Q: The target is a nucleotidyltransferase domain-containing protein from Eubacteriales, and the binder is a nanobody.

Target sequence: MRSVEFKYMNLVKAYNKLKEVSELYDGSNEIIRDSLIQRFEFTYELTHKTLREFMKYLGVTLDNSFPRTIFKKAYVNNLISSEEIWINLLEDRNCTSHIYNENLASEVAERIVKDYVPAIEELVEKLEKLL

Starting nanobody: QVQLQESGGGLVQPGGSLRLSCAASGFTISDSILSWVRQAPGEGREWVSDIFSDDDLTFYADSVKGRFTIARDNVKNTLYLLMDSLKSDDTAVYYCAREVRVTVRGEGEYGHWGQGTQVTVSS

Modelled complex:
């Protein structure tokens, strides 16, 4: 099994776990919200690693492995449809390690459910077709 | 040839502990998503735990969370399930399995299974 296939399987499994909890989240349960944020953090890390592997697989040259560079290349190669959503996703991911404010945690959780889960779903569907 | 062989089952009293092992051959366990699945007498299969190939992320069924720990030893190519605070409801045949495909809709496909090891919890 190629390295890109292993990365994709990890990403899809993490995405499914994230989607599962996102369907339970209604804004009222702090335990579900915290699980959602934790699964989002992990799914993002796998997204970054998987996109790097897909760039190698597709023969796309990366100047560096910084997330902004990877998302720009992913956009140009039609793997994602919105660079802006993925930059917002990155910014929220960087904040989740230091959230001590319940209002901020709830705002991030709402964006995960509304914007980020659908964006990750689009990515995993596009990547599946390339394997 | 891919093979998975479970061991470490046995009879134990409630509150006791066991460590199950799953020796793998024909593939590298660090490159696979691996699962423990159990089947109680007269019941369907119940998913117990997963370990991912990347960063050793683990997930547990609610019924075992806090009591069971999945782990692997890449040098020995072996998967473990550490079971603590065992209850009579944990009585089952325990299988290790290798996922070979996961779909966007959450469907998993196990390509290889072990023969299982019996765990019996009774006083």

How does the starting design sit?

A: It lies mainly across target helices. The structures are predictions, and every verdict on binding is computed from their interfaces, not measured. Numbering runs sequentially along each chain, without an antibody scheme.

In CDR1, D31 rests on target F6, and I33 on target M9 and K13. CDR2 lays F52, L57 and F59 over a patch that includes target N10, A14, K17 and F42, while S53 hydrogen bonds to N10. Binder acids pair with target lysines: D50 with K13 and K17, D54 with K7, D55 with K49, and E99 with K13. Further along CDR3, V102 to V104 reach target residues including V12, N16 and V124.

Q: What does F52L in CDR2 do?

A: It ranks better, so this mutant becomes the parent sequence, the baseline for comparison. Leucine keeps the ring's contacts with target N10 and K13 but gives up A14 and F42. Binder L57 gains target L46, while binder F59 leaves target R39. A smaller hydrophobic side chain may let the loop settle more comfortably.

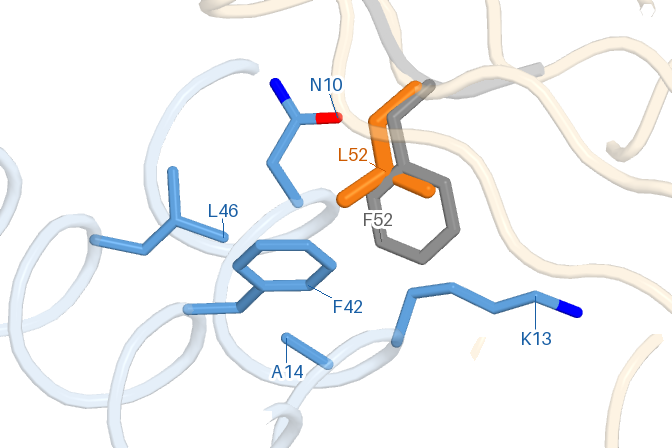
F52L near target N10, K13, A14, F42 and L46, with the old side chain gray, the new one orange and target residues blue. Dashes in these pictures mark polar contacts in a single prediction; the text counts only contacts that most of the models share.

Q: And going smaller still, with L52S?

A: That scores far below the parent sequence. Leucine lies against target N10 and K13, whereas the serine mutant cannot be placed reliably. A short polar group probably covers too little of the lysine's hydrocarbon stem.

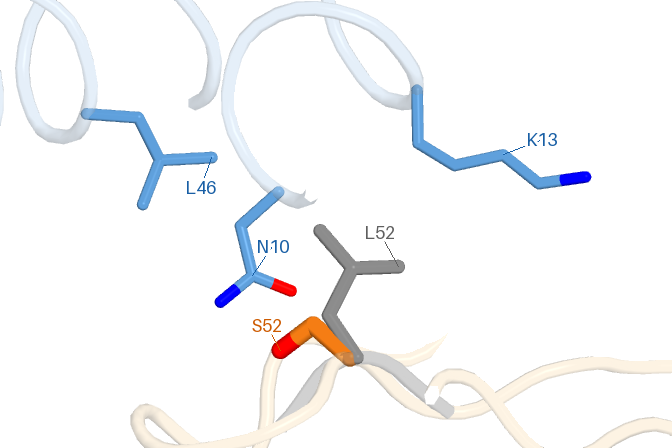
L52S overlaid on the parent sequence's pose, with target N10, K13 and L46.

Q: How does I33H in CDR1 fare?

A: It is predicted to be very harmful. Isoleucine sits against target M9 and K13, and with histidine no dependable binding mode emerges. A flat, polar ring may be a poor match for those aliphatic surfaces.

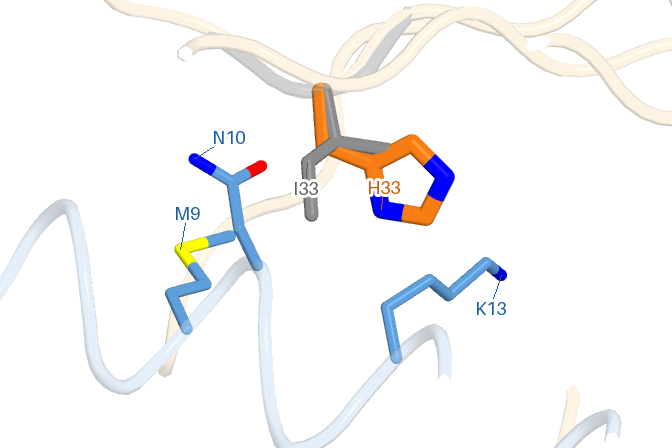
I33H superimposed on the parent sequence's pose, beside target M9, N10 and K13.

Q: What about D50E in CDR2?

A: The mutant ranks worse. In the parent sequence, aspartate both touches target K13 and forms a salt bridge with it. Glutamate keeps the charge, yet the docking becomes uncertain, suggesting that the acid's reach matters here.

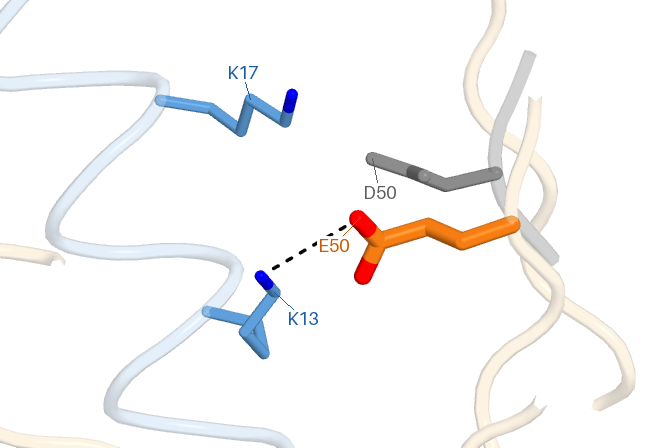
D50E with target K13 and K17.

Q: And D50Q at the same position?

A: This substitution is predicted to be strongly deleterious, and the complex has no trustworthy arrangement. Glutamine has glutamate's length but cannot form a salt bridge with target K13, which may explain the larger penalty. D50 stays.

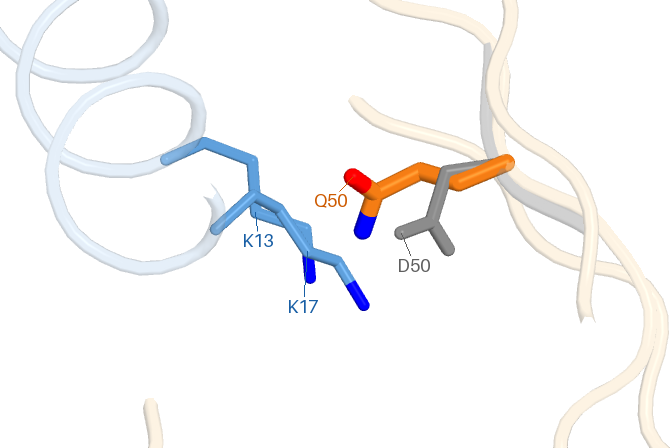
D50Q laid over the parent sequence's pose, near target K13 and K17.

Q: Moving to CDR3, what happens with G106V?

A: It ranks far worse. Glycine only grazes target N16, yet valine leaves the nanobody's placement unresolved. So slight a contact explains little; the loop may need glycine's backbone freedom or lack room for a side chain.

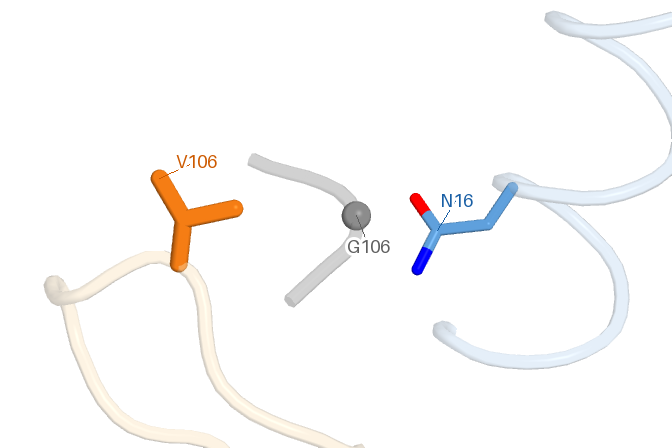
G106V mapped onto the parent sequence's pose, next to target N16.

Q: How does the polar alternative, G106N, compare?

A: It too scores far below the parent sequence. Asparagine could in principle hydrogen bond to target N16, but no convincing complex results. With both polar and nonpolar replacements disfavored, glycine's size or flexibility is the likelier requirement.

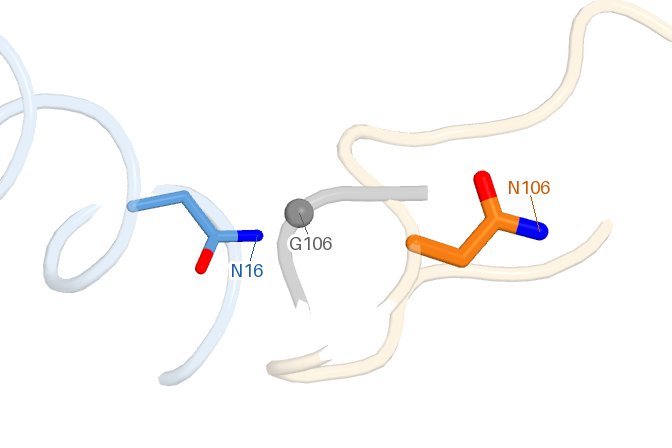
G106N beside target N16.

Q: Back in CDR2, what does L52Y do?

A: Tyrosine is predicted to be very harmful. Leucine's fit against target N10 and K13 gives way to an uncertain orientation. Since phenylalanine is accommodated in the starting design, the added hydroxyl may be the difficulty, through crowding or burial without a partner. L52 is retained.

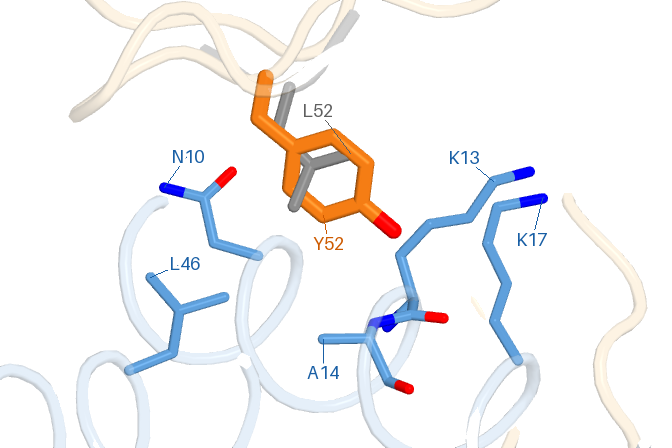
L52Y among target N10, K13, A14, K17 and L46.

Q: What comes of D54A in the same loop?

A: It is predicted to be neutral and is not carried forward. Aspartate's packing and salt bridge with target K7 disappear, while alanine touches target N10 and makes a backbone hydrogen bond to it. Binder L57 also loses target L46. The changes may offset each other, or the K7 bridge may contribute little.

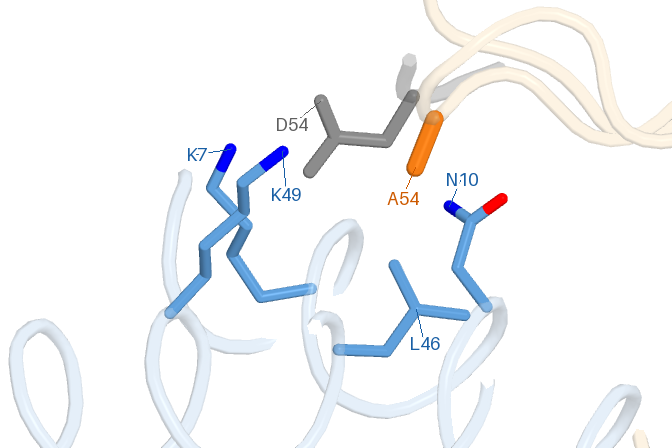
D54A with target K7, N10, L46 and K49.

Q: What if CDR1 takes I33L?

A: That mutant ranks far worse. Leucine matches isoleucine in size and hydrophobicity, but the fit against target M9 and K13 is no longer predicted with any assurance. Shape seems to matter, perhaps because isoleucine branches closer to the backbone.

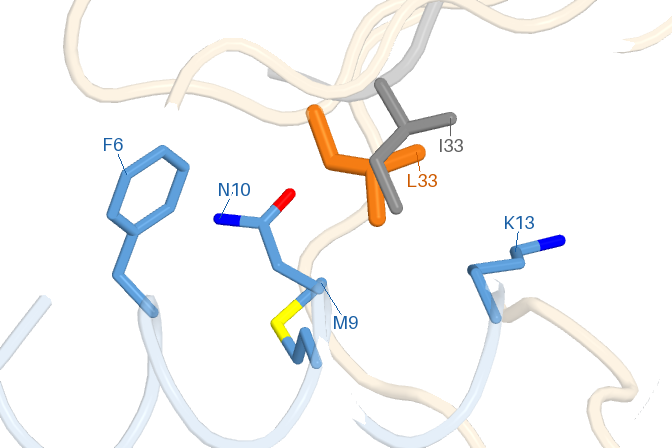
I33L near target F6, M9, N10 and K13.

Q: And E99K in CDR3?

A: The charge reversal is predicted to be strongly deleterious. Glutamate forms a salt bridge with target K13, and the lysine mutant has no well-defined position. It probably replaces attraction with repulsion at a residue the binder closely surrounds.

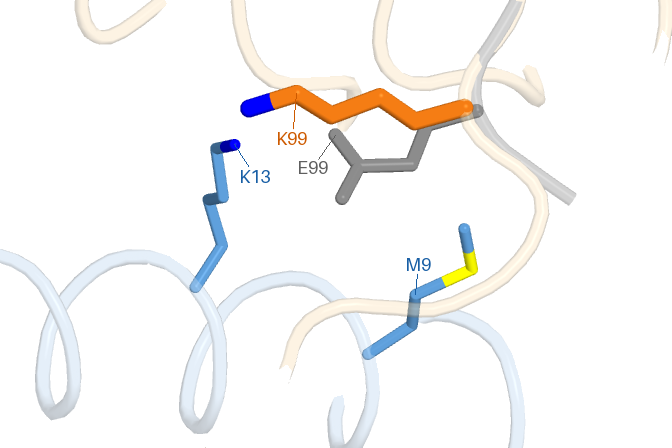
E99K overlaid on the parent sequence's pose, with target M9 and K13.

Q: How does F59M in CDR2 rank?

A: About level with the parent sequence, which keeps F59. Phenylalanine contacts target A14 and K17; flexible methionine holds those and adds K13 and F42. Binder L52 also reaches target F42, and binder D62 and K65 hydrogen bond to target S35 and Q38, respectively. These extra contacts bring no clear predicted benefit.

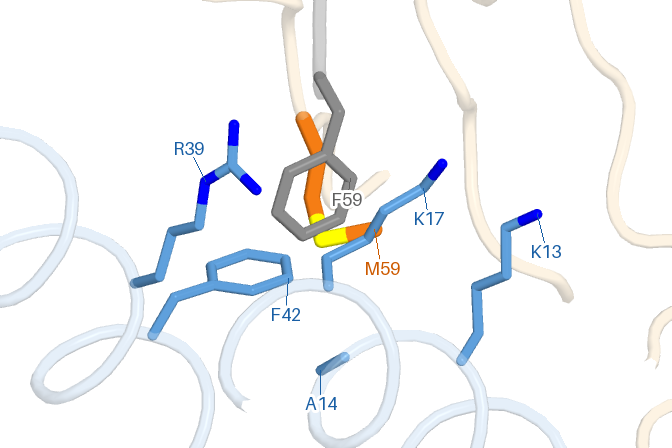
F59M among target K13, A14, K17, R39 and F42.

Q: What does methionine do in CDR1, as I33M?

A: It scores far below the parent sequence. Isoleucine's packing against target M9 and K13 is replaced by no reliable arrangement. Together with the histidine and leucine mutants, this suggests a need for isoleucine's particular shape, whether to meet the target or to support the nanobody's own loops.

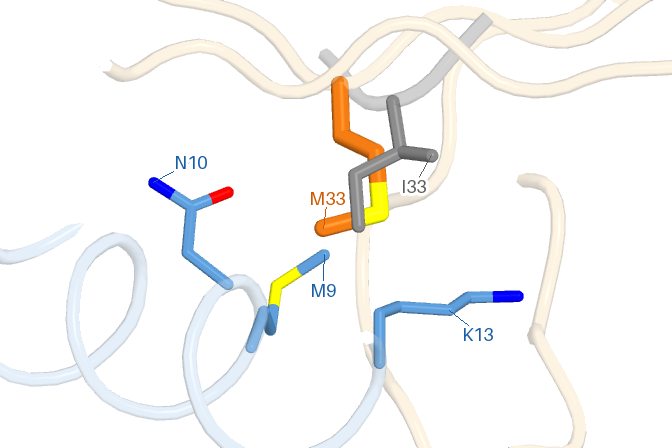
I33M beside target M9, N10 and K13.

Q: What is the effect of S53A in CDR2?

A: It is predicted to be beneficial and joins F52L in the parent sequence. Serine's side-chain hydrogen bond to target N10 goes, but the backbone one remains, and alanine nestles against target F6. Binder G106 also gains a backbone hydrogen bond to target N16. A methyl group may suit the aromatic neighbor better than a hydroxyl, which is costly to strip of water.

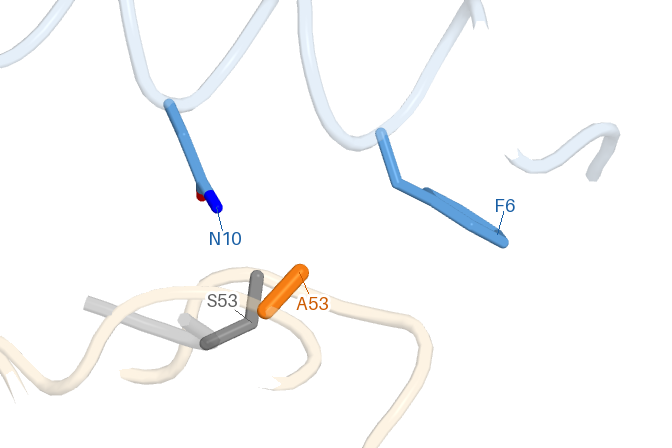
S53A with target F6 and N10.

Q: What about V100E in CDR3?

A: It ranks far worse. Valine just brushes target M9, and glutamate finds no consistent partner, although binder F59 gains target F42 and binder V104 gains target E125. The contacts do not account for the drop. Possibly valine supports the loop in a place that tolerates charge poorly.

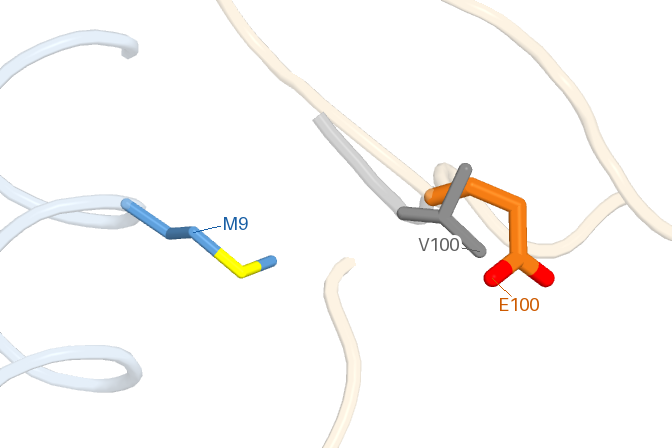
V100E near target M9.

Q: And next door, R101Y?

A: This substitution is predicted to be harmful. Arginine has only a glancing contact with target M9, and tyrosine makes no lasting one with the target. The interface offers no clear explanation, and R101 stays.

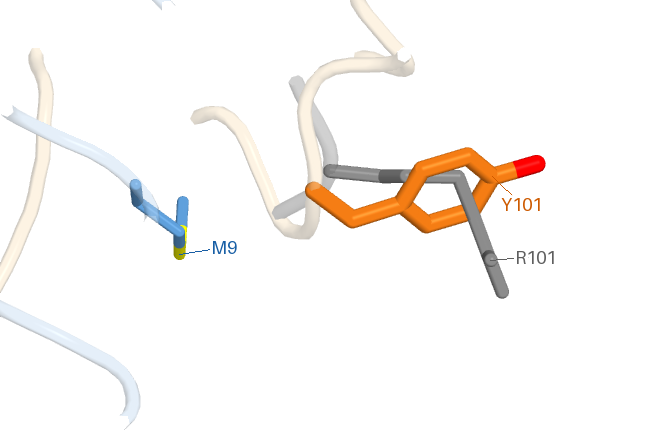
R101Y beside target M9.

Q: How does D55E in CDR2 fare?

A: It scores far above the parent sequence and is kept. Glutamate preserves the salt bridge to target K49 and adds packing against target L46, so the extra methylene plausibly lets one side chain serve both. Elsewhere, binder F59 gains target F42, and binder V104 and G106 make backbone hydrogen bonds to target N16 and K13, respectively. Binder T103 loses its backbone bond to N16, and packing is lost between binder W47 and target K17 and between binder D50 and target K13. This wider adjustment may also contribute.

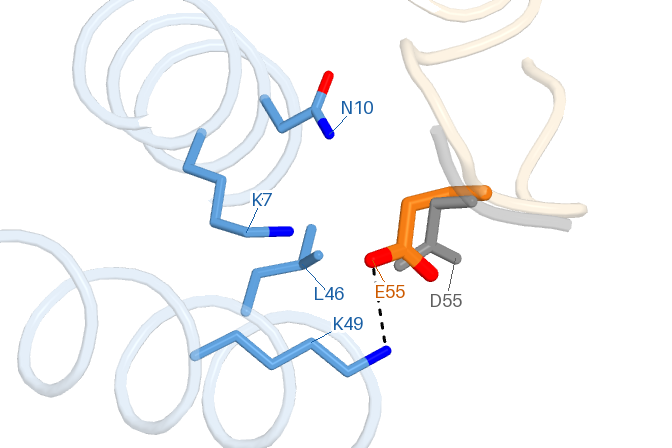
D55E with target K7, N10, L46 and K49.

Q: Which design ranks best overall?

A: F52L/S53A/D55E, which ranks far better than the start and has a confidently predicted interface.

Its sequence: QVQLQESGGGLVQPGGSLRLSCAASGFTISDSILSWVRQAPGEGREWVSDILADEDLTFYADSVKGRFTIARDNVKNTLYLLMDSLKSDDTAVYYCAREVRVTVRGEGEYGHWGQGTQVTVSS

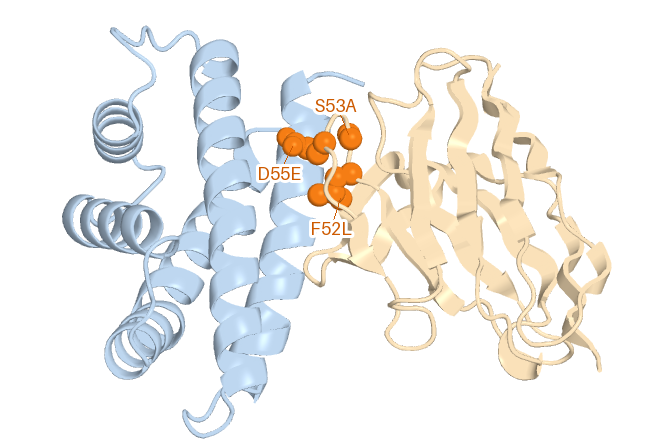
The whole final complex, with the target pale blue, the binder pale orange and the F52L/S53A/D55E side chains as orange spheres.

Q: What does this target want from a binder?

A: The predictions favor a close fit around target K13, with binder acids meeting its charge and aliphatic side chains alongside. That means a short aspartate at 50, glutamate at 99, isoleucine at 33 and leucine at 52. Nearby, they favor alanine at binder 53, against target F6 with a backbone bond to N10, and glutamate at binder 55, long enough to touch target L46 while pairing with K49. Binder positions 54 and 59 look more permissive, accepting alanine and methionine, respectively.

In the binder, the predictions disfavor lengthening or neutralizing D50, reversing the charge of E99, putting serine or tyrosine at 52, and replacing I33 even with similar hydrophobic residues. They also favor keeping V100, R101 and G106 in CDR3, where light contact with the target does not mean a residue is free to change.